# A nanobody against a zeta toxin family protein

How can a few loops grip a surface where greasy side chains lie among charged ones, and a helix sits beside a sheet? Covering the nonpolar parts sheds water, but any polar group buried along the way needs a new partner. This is the problem facing a 122-residue nanobody (VHH) directed at a zeta toxin family protein from Actinomycetes. All structures and binding outcomes here come from computation, and none has been measured.

Target sequence: MPLLHLLAGPNGAGKSSYVRDVLAPATDLPFINAGEIAAAQWPEAQVEHAYEAARIAEAQRRERMAAGDSFISETVFSHPSKIRLVSDASDAGYLVHLHVIMVPVDLSVQRVLERVRRGGHDVPEKKIRERFERPWKNIASAIPLADVTEVFDNGSARSPFRLCATYQHGAPVGTPSYPAWTPGEMGA

Starting nanobody: QVQLAESGGGLVQAGGSLRLSCAASGRTSGLLHMGWFRQAPGKERDFVAGISESGVAAYYADSVKGRFTITRDNYKNTLYLQMDSLKPEDTAVYYCKGIGFDPRYGRGYEVWGQGTLVTVSS

A model of the two together, with the target as the first chain:
Amino acid sequence: MPLLHLLAGPNGAGKSSYVRDVLAPATDLPFINAGEIAAAQWPEAQVEHAYEAARIAEAQRRERMAAGDSFISETVFSHPSKIRLVSDASDAGYLVHLHVIMVPVDLSVQRVLERVRRGGHDVPEKKIRERFERPWKNIASAIPLADVTEVFDNGSARSPFRLCATYQHGAPVGTPSYPAWTPGEMGA
Amino acid sequence: QVQLAESGGGLVQAGGSLRLSCAASGRTSGLLHMGWFRQAPGKERDFVAGISESGVAAYYADSVKGRFTITRDNYKNTLYLQMDSLKPEDTAVYYCKGIGFDPRYGRGYEVWGQGTLVTVSS
Repeated sequence: MPLLHLLAGPNGAGKSSYVRDVLAPATDLPFINAGEIAAAQWPEAQVEHAYEAARIAEAQRRERMAAGDSFISETVFSHPSKIRLVSDASDAGYLVHLHVIMVPVDLSVQRVLERVRRGGHDVPEKKIRERFERPWKNIASAIPLADVTEVFDNGSARSPFRLCATYQHGAPVGTPSYPAWTPGEMGA
Repeated sequence: QVQLAESGGGLVQAGGSLRLSCAASGRTSGLLHMGWFRQAPGKERDFVAGISESGVAAYYADSVKGRFTITRDNYKNTLYLQMDSLKPEDTAVYYCKGIGFDPRYGRGYEVWGQGTLVTVSS
């Protein structure tokens, strides 16, 4: 039975660090990620090619799923159609392990602004905050569709990736320990 | 620092069972994933089973699925591998692996135990 590890969370949450340092070494699985595709193929023009990188990532996911191969991926859950990625993988016979990385909004905004400025762009902070808010309702809707969901608090440098909630087929396992700043859509 | 110590290896007849333990000590709060790997003589180290931080998500190599069960007791900081219906091809040194994140350096780390020998006779 093939395995899909799916990372969810806002930009700046630490998803790539979790994959690079924890999940990929633990599973020895390939990581399909639009941000890494953009960084590899267009290192000086990542924002300009973000849509093309996302299309390449989607095509690679489709190829892996058609072959029944296990992989690690992430997607911004900004649009409800991304919930369908989870249900499509489940319908294709995958075990879906959803990894949700949470960070306080101000920290996400700070990290995104630094990345945008380094790329030579100026994006209004308000727009970055709007994008931060969009994924949470879709992430919450995906939890019942995944086989296992683990939610991590990455808001503290002293306790990175602190496990704060676990779900199995949408049902909580044990007592959640969500931080006070948790988005309301997550049911904190 | 985290140290891992395996135990429970030994000699067993085909069809038999064994339970391996891996005790974690030291700074265990940073451990996220744990797993079992094995190395047969003359072969590379192969994945056997892995388990998530919560202990809920477990994954297995196809060769052991349905016969082996990985569990994790986070109160005791101990990882287990229950091995049932053992076959001679399961003969190997079994290693416990821990994957964690070190907040001082912002980097992941891996740690391995010393290994415990499992021999399955026909």

Residues are numbered sequentially along each chain, without antibody numbering. Substitutions are always in the binder, and each variant is built on and compared with the incumbent, the best design so far.

## The target helix and the neighbouring strands

Binder L32 in CDR1 rests on target V22, while binder I99 in CDR3 lies against V22, P25 and A26 of the same helix. Would L32W+I99F hold the target more firmly?

No, predicted binding is far weaker, and no reliable bound structure emerges. Two aromatic rings may crowd a helix face that accommodates aliphatic chains, though either substitution could be responsible.

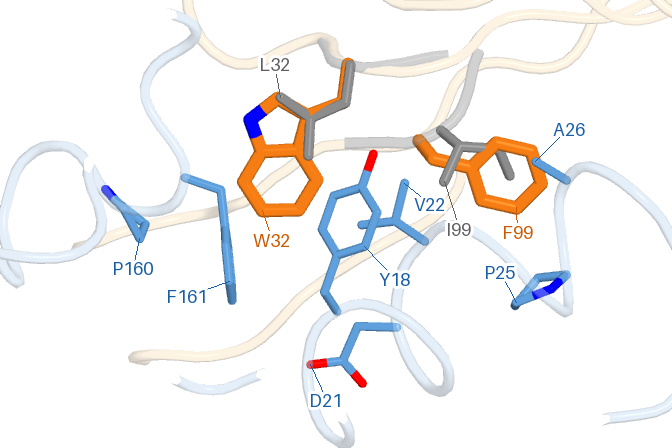
L32W+I99F near target V22, P25 and A26, with old side chains gray, new ones orange and target residues blue. Dashes in these pictures mark polar contacts in a single prediction; a bond that most other predictions lack is treated as absent in the text.

Binder S54 in CDR2 hydrogen-bonds to target E150 through both backbone and side chain, and lies against E150 and T166. What would you expect from S54A?

Expect weaker binding. Alanine only grazes target E150, L163 and T166, and both hydrogen bonds disappear. The hydroxyl probably matters as a partner for the glutamate's carboxylate.

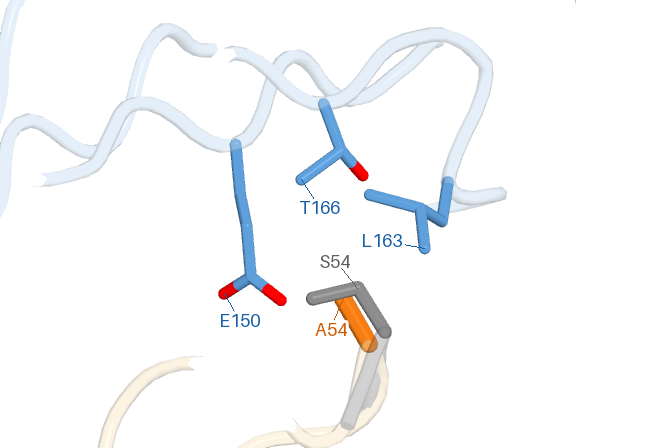
S54A beside target E150, L163 and T166.

Binder L32 makes a nonpolar contact with target V22. How would you characterise the effect of L32D?

It is unfavourable: modelled binding suffers. Aspartate still meets V22, and it contacts and hydrogen-bonds to target Y18. Binder H33 and Y59 also reach target L23 and T27, respectively. These gains apparently cannot repay the cost of placing a charge against valine.

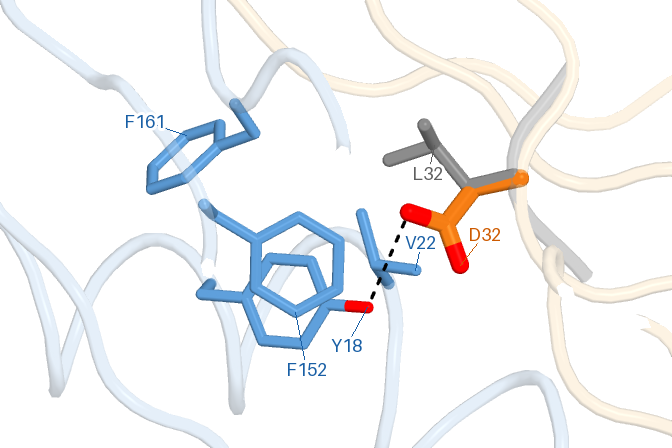
L32D among target Y18, V22, F152 and F161.

Binder S54 bonds to target E150, and Y59 lies on target L3 and H5. In CDR3, G100 skims target V22 and F101 covers target D21, P160 and F161. How would you sum up S54L+Y59F+G100P+F101K?

Predicted binding is greatly reduced, with no dependable docking. Losing the S54 hydroxyl is a plausible contributor, but the substitutions also remove a second hydroxyl, stiffen a loop and trade a ring for a charge.

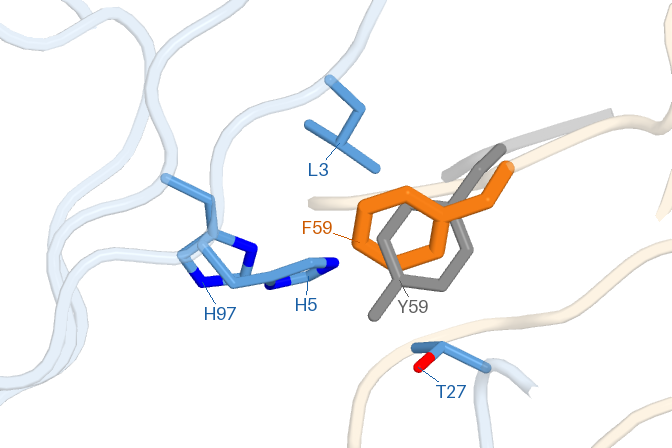
Y59F near target L3, H5, T27 and H97.

Binder S52 also hydrogen-bonds to target E150, and I99 sits on target V22, P25 and A26. What does S52N+I99L do to target engagement?

Engagement is predicted to be much weaker, and the binder finds no convincing position. Both changes look mild, but asparagine is longer than serine and leucine branches differently from isoleucine. One or both sites may demand a precise shape.

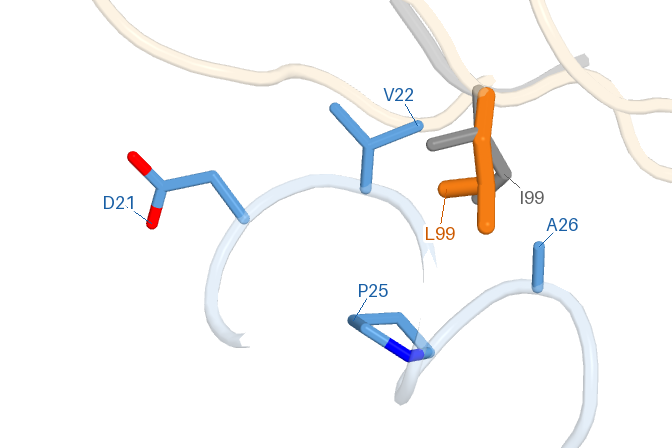
I99L beside target D21, V22, P25 and A26.

Binder E53 touches target L163, and A57 touches target H97 and V148. With E53R+A57L, would the nanobody hold on more firmly?

Yes, far more firmly in the prediction, and this variant becomes the incumbent. R53 lies against target F152 and L163, and L57 against target L3 and H97. Binder L32 gains target F161, while binder K97 loses its hydrogen bond to the target P25 backbone. Replacing an acid near target E150 may relieve repulsion, and leucine may cover the sheet better than alanine. Their separate shares are unknown.

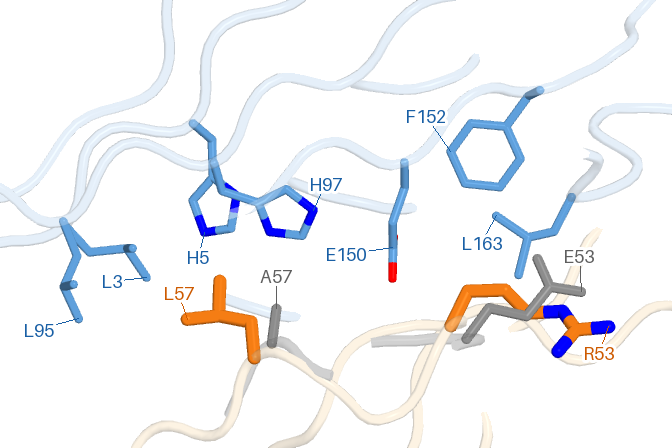
E53R+A57L with target L3, H97, E150, F152 and L163.

## The CDR loops and their margins

Binder H33 lies on target V22 and A26, G55 brushes target E150, and L31 and R104 make no lasting contact. What would you expect from L31I+H33A+G55K+R104S?

Expect stronger binding, and all four substitutions are carried forward. The new side chains do little directly: A33 grazes V22 and A26, K55 grazes E150, and I31 and S104 have no steady partner.

Elsewhere, binder F47 meets target T27, R53 hydrogen-bonds to the target F161 backbone, and K97 recovers its bond to target P25. Three contacts lapse: binder L32 with target F161, R53 with target L163, and L57 with target L3. The binder may be settling differently, but no single substitution can take the credit.

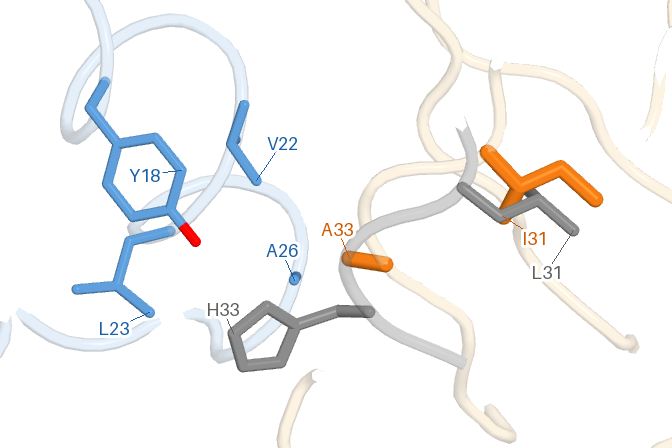
L31I+H33A near target Y18, V22, L23 and A26.

Binder L32 still rests on target V22, and S54 still bonds to target E150. How would you characterise L32N+S54G?

It is strongly unfavourable in the model, which yields no trustworthy complex. The pair removes a nonpolar contact from the helix and a hydroxyl from the strand, so it may loosen both sides of the site at once.

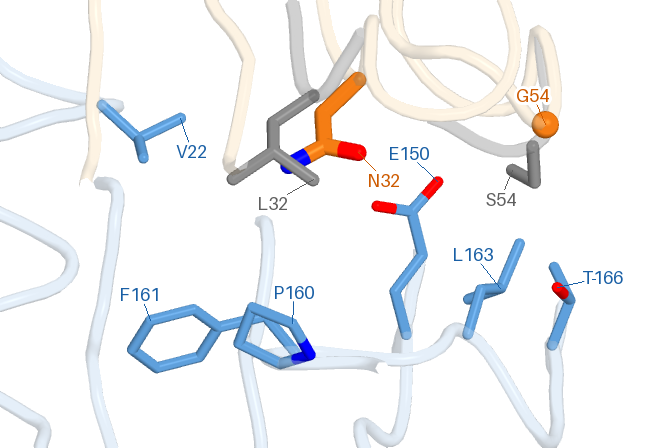
L32N+S54G laid onto the incumbent's pose, near target V22, E150, F161 and T166.

Now leave L32 in place and change only binder S54, with its bonds to target E150 and contact with T166. How would you sum up S54G?

Predicted binding is reduced. Glycine keeps the backbone bond to E150 but loses the side-chain bond and the packing, while binder V56 trades target Q168 for V173. As with alanine, the missing hydroxyl is the likely cost. The drop is smaller than with L32N+S54G, suggesting that L32N does harm of its own there.

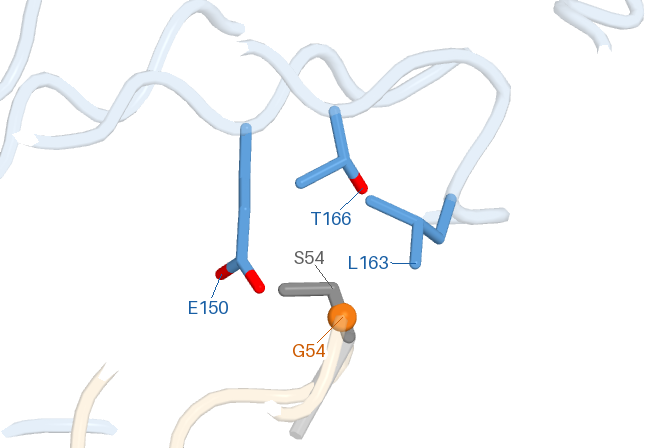
S54G beside target E150, L163 and T166.

Binder S54 pairs with target E150, and Y59 now spans target L3, H5 and T27. What do you predict for S54I+Y59F?

The computed engagement is much weaker, with no clear binding mode. Isoleucine puts a branched hydrocarbon where a carboxylate needs a hydrogen-bond donor. Y59F appears only alongside changes to S54, so its own effect is unresolved.

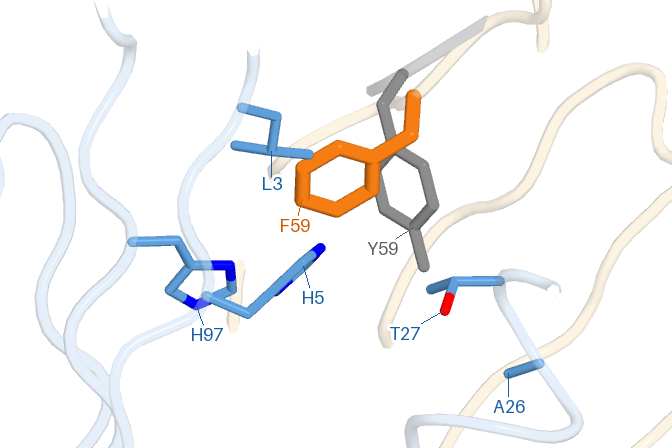
Y59F laid onto the incumbent's pose, near target L3, H5 and T27.

Binder A33 lightly touches target V22 and A26, and S52 bonds to target E150. Would A33P+S52K tighten the hold?

No, the predicted hold is far looser, and no credible complex forms. Lysine complements glutamate in charge but may be too long for the space serine occupies. Proline could also distort the end of CDR1.

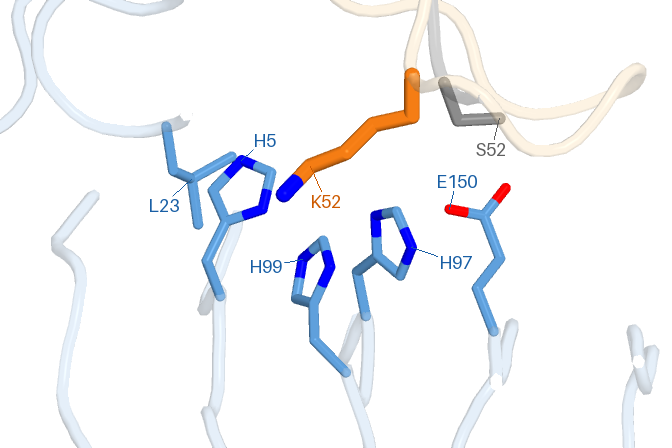
S52K laid onto the incumbent's pose, near target H5, H97 and E150.

Binder L32 and I99 both touch target V22, and L57 touches target H97. Binder R53 lies on target F152, bonds to the target F161 backbone, and bonds through its own backbone to target E150. What would you expect from L32F+R53G+L57Y+I99V?

Expect much weaker binding, as the model cannot place the binder with confidence. Glycine removes the arginine's side-chain contacts while three nonpolar residues change shape, so the cause cannot be narrowed to one.

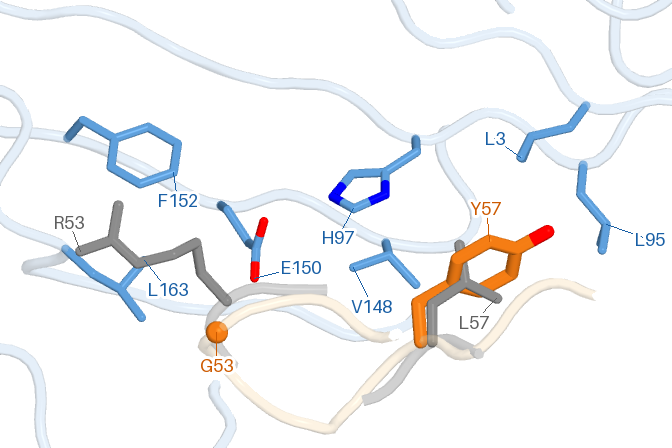
R53G+L57Y near target L3, H97, V148, E150 and F152.

## CDR3 at the helix and CDR2 at the sheet

Binder G108 makes a backbone hydrogen bond to target D21. How would you characterise G108P?

It is favourable: predicted binding improves, and this variant is the new incumbent. Proline has no amide hydrogen to donate and the bond is lost, but its ring lies against target D21 and V22. The added packing, perhaps helped by a stiffer loop, seems to outweigh the loss.

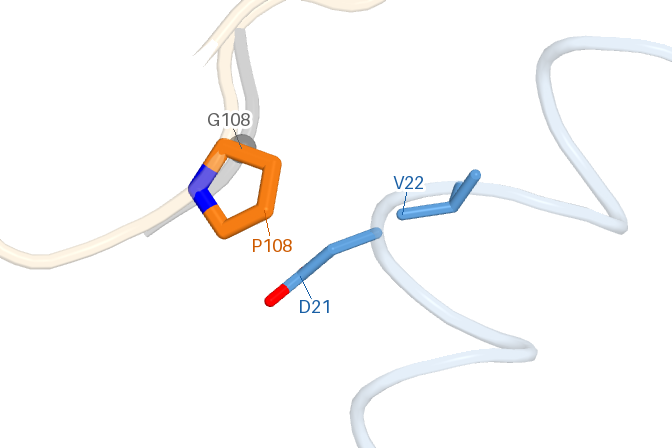
G108P against target D21 and V22.

Binder R53 engages target E150, F152 and F161, while P108 sits on target D21 and V22. How would you sum up R53Q+P108G?

Modelled binding is sharply reduced. Q53 keeps the backbone bond to E150 and touches target L163, but loses F152 and F161. G108 bonds to D21 again, and binder I99 regains target P25 and A26. Binder R107, however, loses a salt bridge with D21, and binder E110 leaves P25. This fall exceeds the gain from G108P, which suggests that the arginine at 53 matters too.

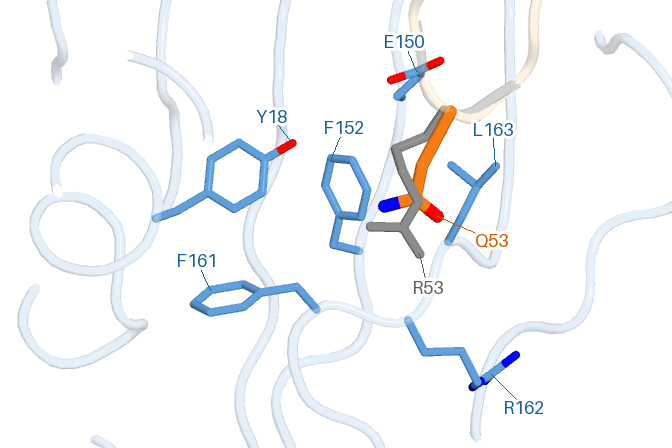
R53Q near target E150, F152, F161 and L163.

Binder S52 offers its small hydroxyl to target E150. What do you predict for S52W?

Predicted engagement is far weaker, with no reliable bound arrangement. This substitution stands alone, so the loss belongs to position 52. The indole probably cannot fit there or reproduce serine's bond, in keeping with the variants containing asparagine and lysine.

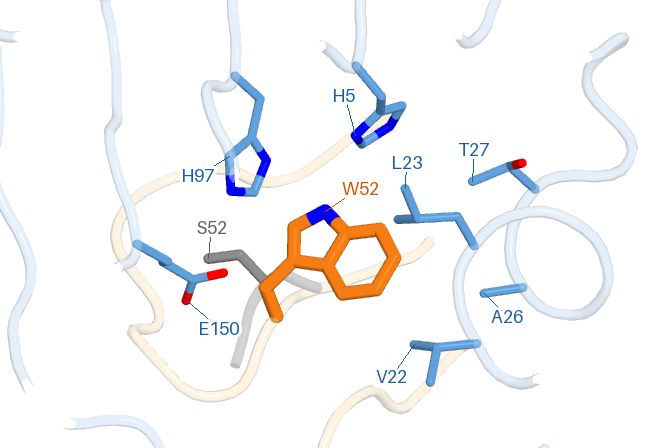
S52W among target H5, L23, H97 and E150.

Binder S52 and S54 both hydrogen-bond to target E150. Would S52Y+S54E give a firmer grip?

No, the computed grip is far weaker, and no convincing complex appears. Tyrosine carries its hydroxyl much farther from the backbone, and glutamate brings a like charge toward E150. Either could disrupt the site.

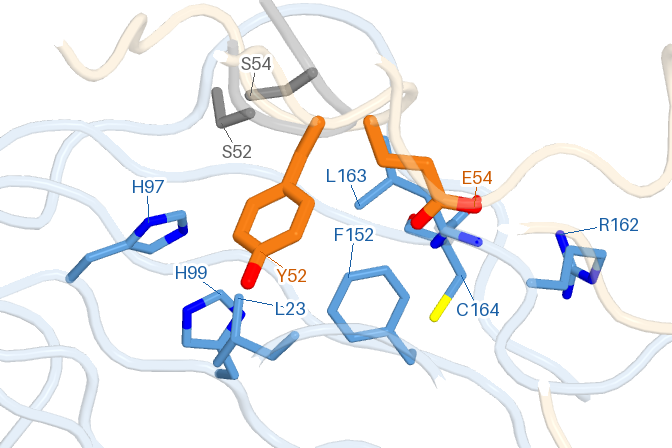
S52Y+S54E laid onto the incumbent's pose, near target H97, F152 and L163.

Binder E110 in CDR3 rests against target P25. What would you expect from E110V?

Expect roughly unchanged binding, so the incumbent keeps E110. Valine makes only glancing contact with P25, suggesting that this contact contributes little.

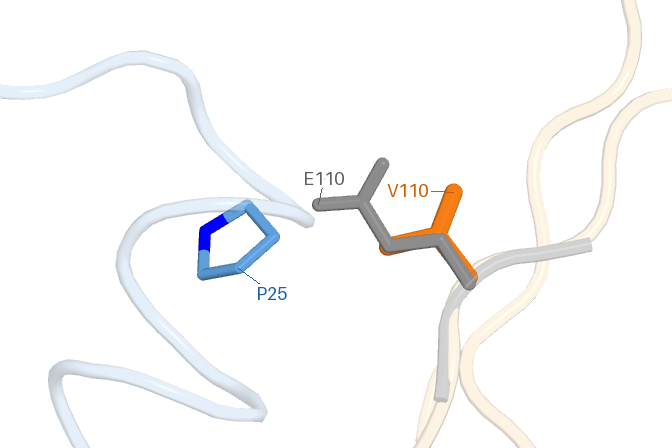
E110V beside target P25.

## What this target wants

The best design carries L31I+H33A+E53R+G55K+A57L+R104S+G108P. Its interface is modelled with confidence, and it is predicted to bind far better than the starting nanobody.

Its sequence: QVQLAESGGGLVQAGGSLRLSCAASGRTSGILAMGWFRQAPGKERDFVAGISRSKVLAYYADSVKGRFTITRDNYKNTLYLQMDSLKPEDTAVYYCKGIGFDPSYGRPYEVWGQGTLVTVSS

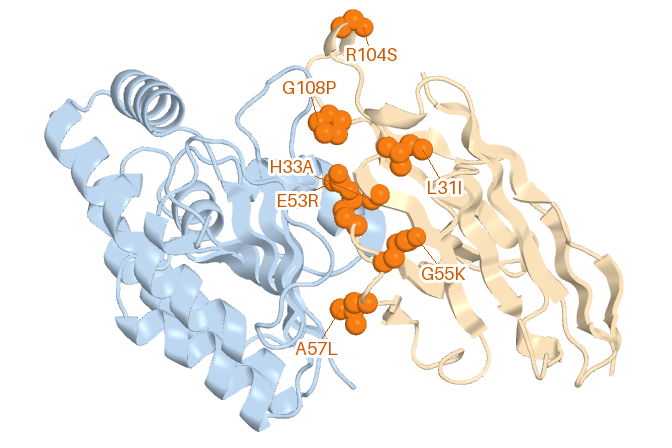
The final complex, with the target pale blue, the binder pale orange and side chains that differ from the start as orange spheres.

On the strands, the predictions favour small hydrogen-bond donors for target E150, supplied by serines at binder 52 and 54. They also favour the pairing of R53, which reaches target F152 and the F161 backbone, with L57 on target H97 and V148. Binder V56 and Y59 extend this patch, though neither is tested alone.

On the helix, the predictions favour nonpolar cover for target V22 from binder L32, I99 and P108. The evidence for I99 comes only from combined substitutions. In the model, binder R107 pairs with target D21, K97 bonds to the target P25 backbone, and F101 lies on target R158 and P160. Position 110 accepts either glutamate or valine.

The changes to avoid, as far as these predictions show, are bulk at 52, loss of the hydroxyl at 54, a polar or charged residue at 32, and probably loss of the arginine at 53.